# Fitting a minibinder to a DUF4435 domain

The binder covers a largely helical surface of a DUF4435 domain-containing protein from Bacillota, where aromatic and aliphatic side chains lie among lysines, an arginine and short loops. All structures and binding outcomes here come from computational prediction; none has been measured.

Target sequence: MRKNGIYQYYVEGEDDKKIVNALKQEIGCIESGKVEKFNVIQNKFSIARIRPLKSGTTVILVYDTDVETNIDILDYNVKFLKKQSAIKDVICIPQVNNLEDELVGACNVKNVIEITKSNSLKEYKRELISCTNLGKRLQVCGFNILKFWNKLPKNSYEKYGNDSSKIKKVKK

Starting binder, 74 residues: QRRLGSAQFDRAFDRAYARMEREIRAAHGRRALAHFDLASLSPRARRRQIRIDAEANQLNLRLFARYYQEALNQ

Structure prediction before any mutation:
């Protein structure tokens, strides 16, 4: 029985989705919840997209911050979600500057291809999405949740802060 | 010409949102705007609700875009 809340993650792509699933399911270092691919800095929410959410859901927005021109879309989405009575809270998690940078900062690697022992970024992305032991690979690379999602962007996305601490589960 | 401020954004958004809600309710009824646990519906009722939501989604995006631009241009 869950007493801590109901969570819905929205992430940009399949690689983001794979990482979030590994963190919540395999490592257990973030709150459990549904994960849906929806790029919140390129697409606008609608009533129909959020209707399937249970009342009392906390929505978690994960987005890259390397392209500043998309702030207007995020502005819309945050305000749209906050007008919905079914949504308890909106948590903003900026990636500084993107998922790959966050992984390099959180792991003992110089390049993300080391996580999958790949020879190129194309091979890396394919292997990341298809692998069945991503949590173990991250841990072998020294993944540290305290160094993941722990930065503020230095552009217009700064206005939304970084709420990742609200969903991180730090082990004893 | 000045960039949109926070108050200008909020005002335009709220006006557009209110107009959009009225139109969706008129087109698809109150259920198109209601939040409820779809898991509580029978499989047949859930499929029907998903179709209603898909139509409301298209209307939502078009109406908001139009009304938001109109609110900005006044």
């Amino acid at each position: 029985m869950r007493k801590n809340g109901i969570y819905q993650y929205y992430v940009e792509g399949e690689d983001d989705k794979k990482i979030v699933n590994a963190l919540k399911q395999e490592i257990g270092c973030i709150e459990s919840g549904k994960v849906e691919k929806f790029n919140v800095i390129q697409n606008k929410f609608s009533i129909a997209r959020i209707r399937p959410l249970k009342s009392g859901t906390t929505v978690i927005l994960v987005y890259d911050t390397d392209v500043e021109t998309n702030i207007d879309i995020l502005d819309y989405n945050v305000k749209f979600l906050k007008k919905q009575s079914a949504i308890k809270d909106v948590i903003c998690i900026p990636q500084v500057n993107n998922l790959e940078d966050e992984l390099v900062g959180a792991c003992n690697v110089k390049n993300v291809i080391e996580i999958t022992k790949s020879n190129s970024l194309k091979e890396y992305k394919r292997e990341l999405i298809s692998c069945t032991n991503l949590g173990k690979r991250l841990q072998v690379c020294g993944f540290n949740i305290l160094k993941f999602w722990n930065k503020l962007p230095k552009n217009s996305y700064e206005k939304y802060g970084n709420d990742s601490s609200k969903i991180k589960k730090v082990k004893k | 010409q000045r960039r949109l401020g926070s108050a200008q954004f909020d005002r335009a958004f709220d006006r557009a949102y209110a107009r959009m809600e009225r139109e969706i309710r008129a087109a698809h009824g109150r259920r198109a705007l209601a939040h409820f646990d779809l898991a509580s519906l029978s499989p047949r009722a859930r499929r029907r609700q998903i179709r209603i939501d898909a139509e409301a989604n298209q209307l939502n995006l078009r109406l908001f875009a139009r009304y938001y631009q109109e609110a900005l241009n006044q």

The binder meets this surface with two helices and the loop between them. Each trial edits the reference, the best design so far, and an edit is carried forward only when the variant becomes the new reference.

## The two helices and the adjoining loop

Trial 1 makes N60G in the second helix, which is predicted to diminish binding. In the reference, N60 rests against target S46 and hydrogen bonds to the backbone of target I47. The variant cannot be placed reliably, but glycine has no side chain for either contact and tends to weaken helices.

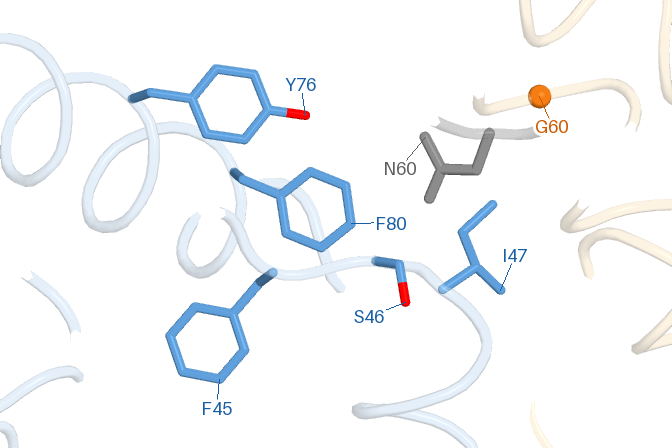
N60G near target F45, S46, I47, Y76 and F80, with the old side chain gray, the new one orange and target residues blue. Throughout, dashed lines are the polar contacts of just the one model drawn; the text follows the consensus of the predictions, so the two can differ.

Trial 2 pairs F13M with F64M, and expected affinity falls sharply. F13, in the first helix, nestles among target Y76, K79, F80 and K83, while F64, in the second, also leans on Y76. Flexible methionines may be poor substitutes for flat rings, though the variant's position is uncertain and the two effects cannot be separated.

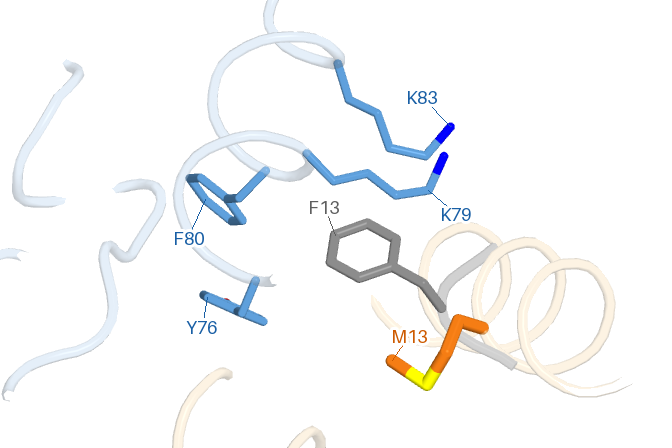
F13M overlaid on the reference pose, with target Y76, K79, F80 and K83.

Trial 3 combines Q49E and F64S in the second helix and is expected to reduce affinity. Q49 only grazes target R51, whereas F64 lies against target Y76. Serine is probably too small to replace that ring, but no dependable pose emerges and either edit could be responsible.

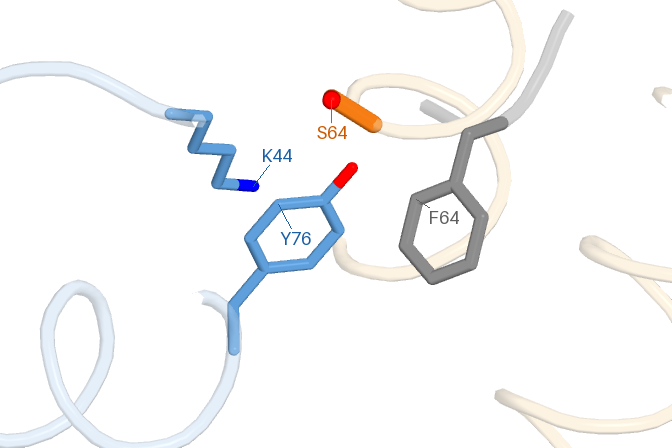
F64S overlaid on the reference pose, with target K44 and Y76.

In trial 4, F13V and D53N together are predicted to diminish binding greatly. D53, in the second helix, touches target A48 and forms a salt bridge with target R51. Asparagine removes its charge, while valine offers much less surface than F13. Both losses may matter; the binding arrangement is unresolved.

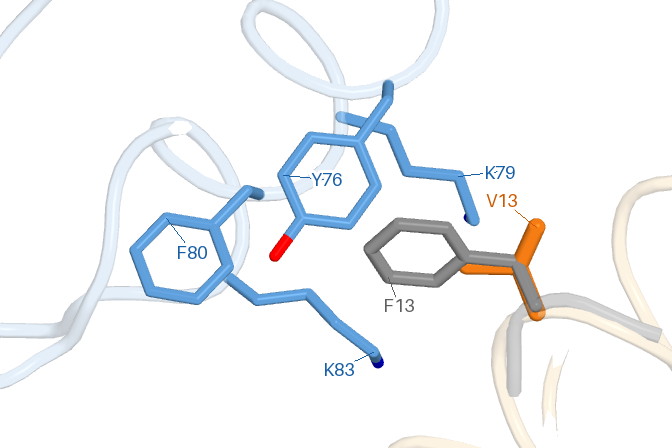
F13V overlaid on the reference pose, with target Y76, K79, F80 and K83.

Trial 5 introduces F9K and L38G, with a large drop in predicted binding. F9, in the first helix, lies against target D75 and K79, and loop residue L38 brushes target R51 and P52. The variant has no trustworthy placement. Lysine might clash electrostatically with K79, or glycine might loosen the loop.

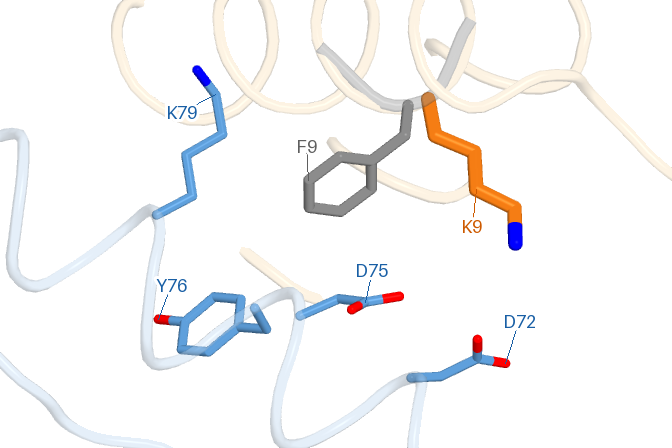
F9K overlaid on the reference pose, with target D72, D75, Y76 and K79.

Trial 6, D53E, is expected to reduce affinity severely. Glutamate keeps the charge that pairs with target R51 but adds one methylene group. Its contacts cannot be read with confidence, yet the result suggests that reach matters as well as charge.

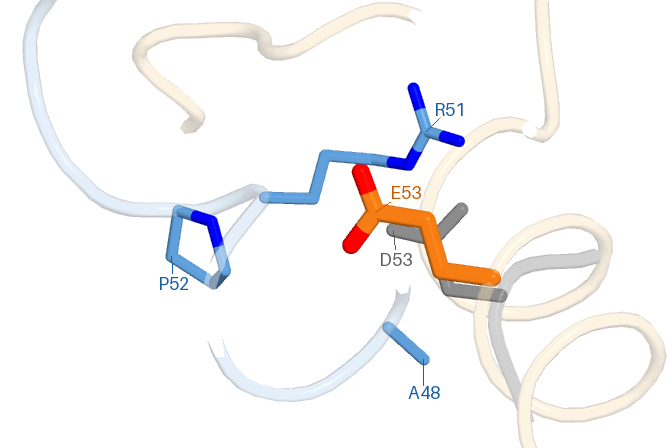
D53E overlaid on the reference pose, with target A48, R51 and P52.

## The connecting loop

Trial 7, D37P, leaves predicted binding essentially unchanged. D37 has no lasting target contact, and proline merely skims target P52, while binder L33 gains packing against target I47. The loop seems to tolerate proline here without benefiting, so the reference stays.

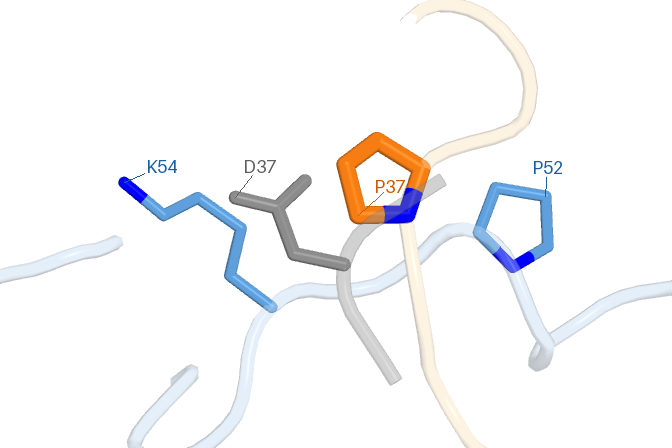
D37P near target P52 and K54.

Trial 8 brings together F36V and A39R, which are predicted to boost binding. Position 36 only grazes target R51 before and after, and position 39 stays without steady contact. The changes appear elsewhere: binder N57 gains hydrogen bonds to the backbone of target I47 and A48, and binder N60 now rests on I47. Packing is lost between binder D10, D53 and N57 and target K79, A48 and S46, respectively. The loop edits may reseat the second helix, though neither can be credited alone. This variant becomes the reference.

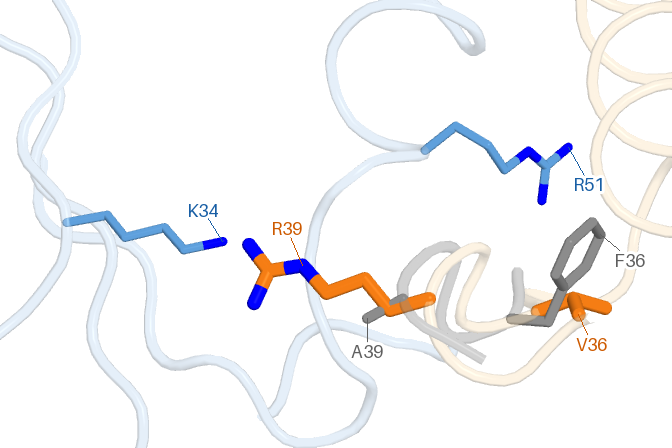
F36V and A39R, with target K34 and R51.

## Around target K79 and R51

Trial 9 makes F9R, and expected affinity drops steeply. No reliable pose replaces the one in which F9 lies against target D75 and K79. Although arginine could in principle pair with D75, the site appears to prefer an uncharged ring.

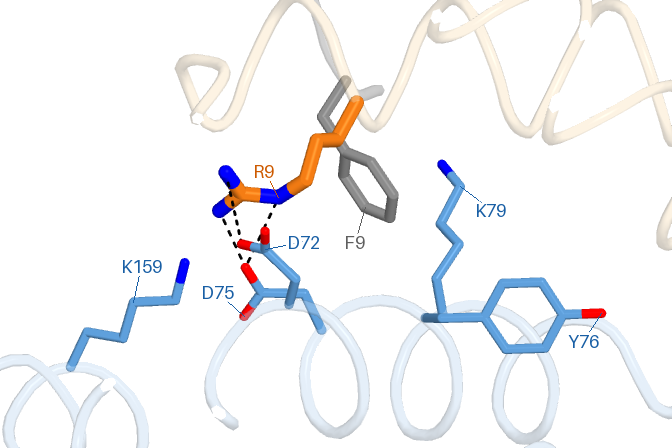
F9R near target D72, D75, Y76, K79 and K159.

Trial 10 couples F13Y with D53Y and is predicted to diminish binding substantially. The first edit adds a hydroxyl to the ring beside target Y76 and F80; the second removes the charge that pairs with target R51. With the pose unresolved and both changed at once, the effect of F13Y remains unknown.

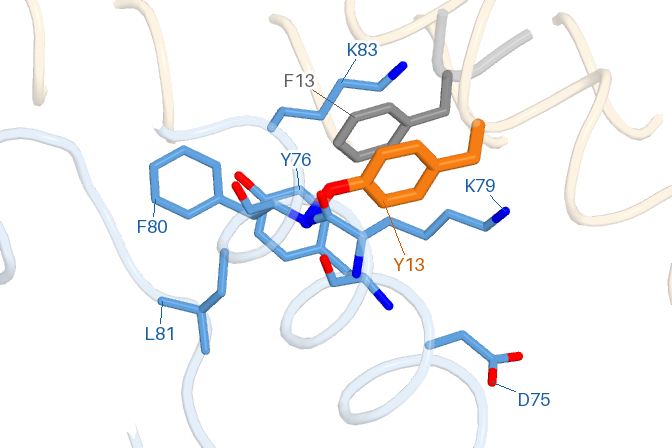
F13Y near target D75, Y76, K79, F80, L81 and K83.

Trial 11 applies D53E to the current reference and is expected to reduce affinity, less severely than before. Glutamate keeps both the packing and the salt bridge with target R51, but the backbone of binder A32 loses its hydrogen bond to that arginine. The longer side chain may shift R51 relative to the loop, preserving one interaction at the expense of another.

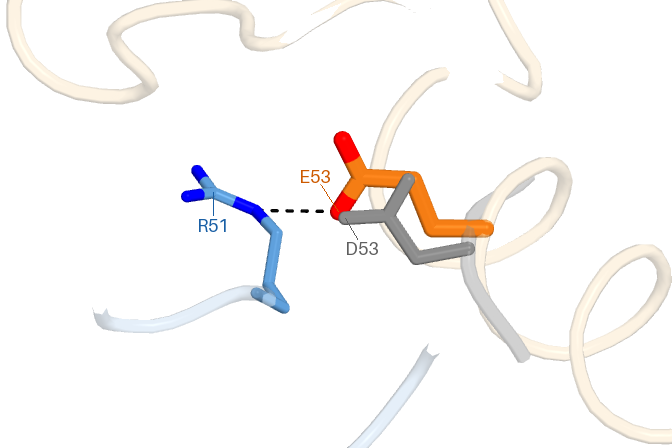
D53E beside target R51.

Trial 12, A32L in the loop, is predicted to diminish binding. The backbone hydrogen bond to target R51 disappears, and leucine only brushes target I47. Binder V36 and L38 pick up contacts with R51, and binder D53 with I47. However, binder F9 loses target D75, binder Y17 loses target F80, and binder H35 loses its bond to the backbone of target L53. The added bulk seems to disturb the fit well beyond the loop.

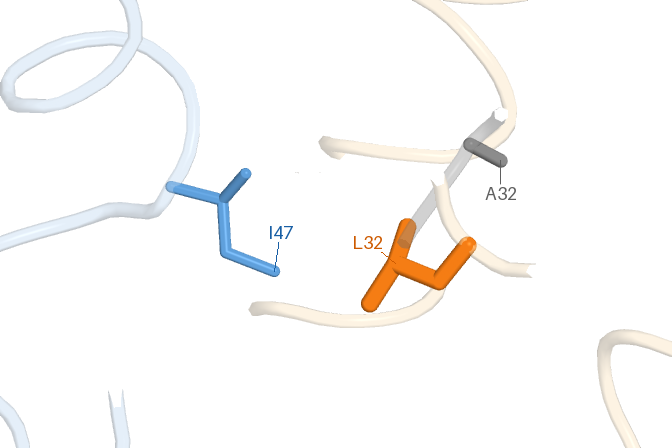
A32L near target I47.

With F9E, trial 13 is expected to reduce affinity. Glutamate makes only glancing contact with target K79, replacing the ring's packing against K79 and D75, and binder D14 loses its salt bridge to K79. Neither charge has suited position 9, which suggests that its value lies in nonpolar contact.

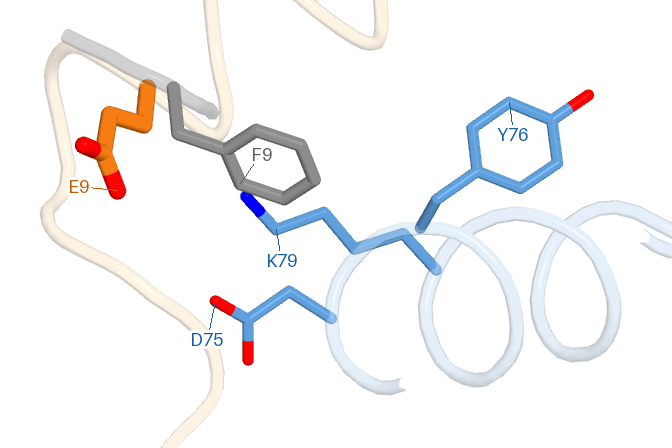
F9E near target D75, Y76 and K79.

Trial 14 makes I24R in the first helix, at a heavy cost to predicted binding. I24 hardly meets target I47, and the variant has no convincing pose, so the contacts do not explain the loss. Isoleucine may support the binder's own fold.

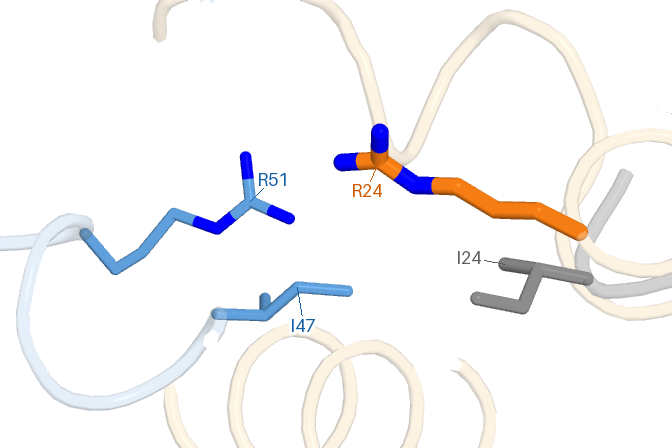
I24R overlaid on the reference pose, with target I47 and R51.

Trial 15, F13D, is predicted to diminish binding. Aspartate forms a salt bridge and a backbone hydrogen bond with target K83 but gives up the ring's broad packing. Binder F9 gains target Y76, and binder L38 and Q49 gain target R51, while the bonds from binder D14 and A32 to target K79 and R51, respectively, disappear, as does binder H35's contact with target S55. A new charge pair evidently fails to replace the aromatic fit.

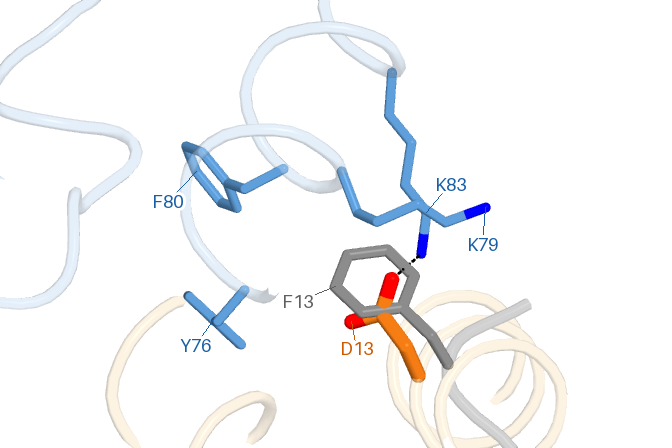
F13D among target Y76, K79, F80 and K83.

Trial 16 tests D53Y alone, which is expected to reduce affinity greatly. The variant cannot be positioned with confidence, and a bulky, neutral tyrosine cannot reproduce the salt bridge to target R51. This edit could by itself account for the result of trial 10.

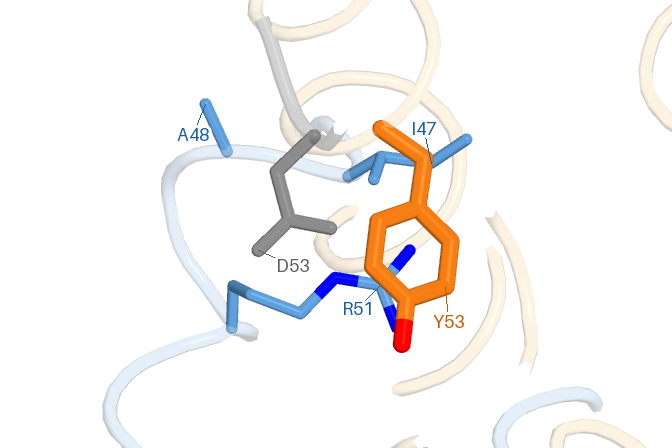
D53Y overlaid on the reference pose, with target I47, A48 and R51.

## The helices on either side of the loop

Trial 17, N57S in the second helix, is expected to enhance affinity. Serine keeps the hydrogen bonds to the backbone of target I47 and A48, while giving up the bond to target S46 and the packing against A48. Binder L38 now meets target R51, binder D53 regains A48, and binder N60 hydrogen bonds to target Y76. The shorter side chain may let the helix settle more snugly. This variant becomes the reference.

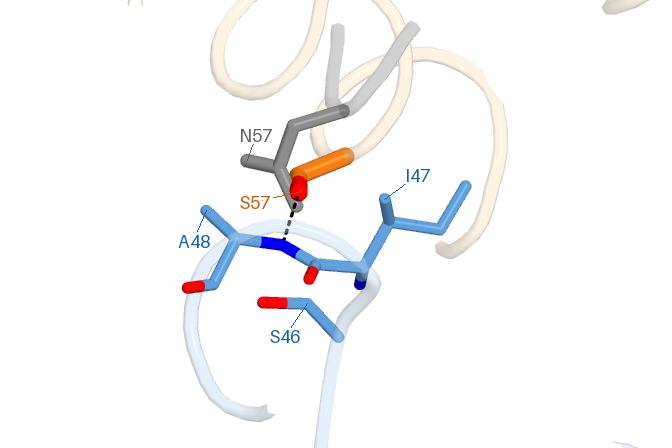
N57S beside target S46, I47 and A48.

Trial 18 places A27R in the first helix and is predicted to boost binding strongly. Neither side chain makes steady contact with the target. Elsewhere, binder F9, D10 and H35 gain packing against target Y76, K79 and I50, respectively, and binder R39 no longer sits near the like-charged target K54. Binder R31 loses its backbone bond to target R51, and binder D53 loses target A48. The effect appears indirect, and these shifts do not clearly explain its size. The edit is kept.

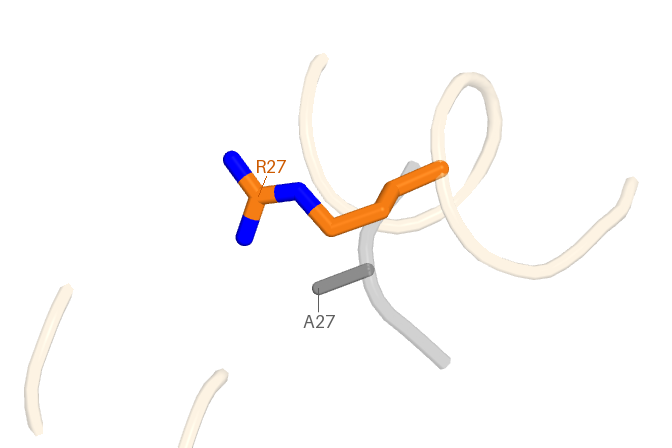
A27R, with no target residue close enough to be drawn.

## What this surface asks of a binder

The best design carries A27R, F36V, A39R and N57S. Its modelled interface is confident, and its predicted binding is far stronger than that of the starting design.

Final binder: QRRLGSAQFDRAFDRAYARMEREIRARHGRRALAHVDLRSLSPRARRRQIRIDAEASQLNLRLFARYYQEALNQ

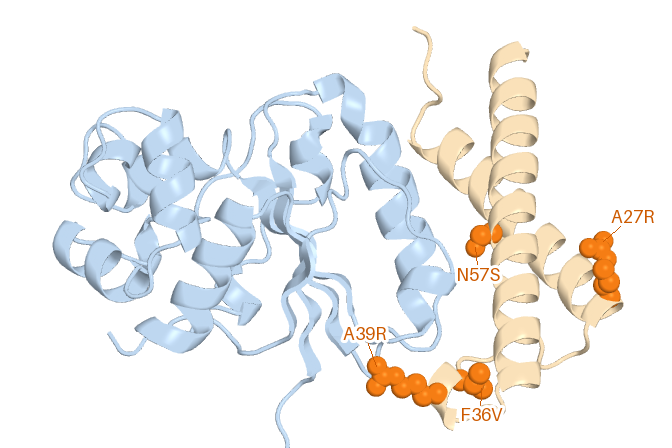
The final complex, with the target pale blue, the binder pale orange and side chains that differ from the start shown as orange spheres.

The predictions favor aromatic packing along the target helix that bears Y76, K79, F80 and K83. Binder F9 and F13 supply it, accompanied by Y17 and F64, whose individual contributions are not isolated. Binder D10 and D14 pair with the target lysines alongside those rings.

At target R51, the favored partner is a short acidic side chain, binder D53, together with hydrogen bonding from the loop backbone. Near the backbone of target I47 and A48, a small polar serine is preferred to asparagine at binder position 57, and binder N60 offers a hydrogen bond to target Y76.

The predictions argue against charges in place of binder F9 or F13, glutamate or tyrosine at 53, glycine at 60, leucine at 32 and arginine at 24. They also favor exploring beyond the direct contacts, since three of the four retained edits lie at positions with little or no contact with the target.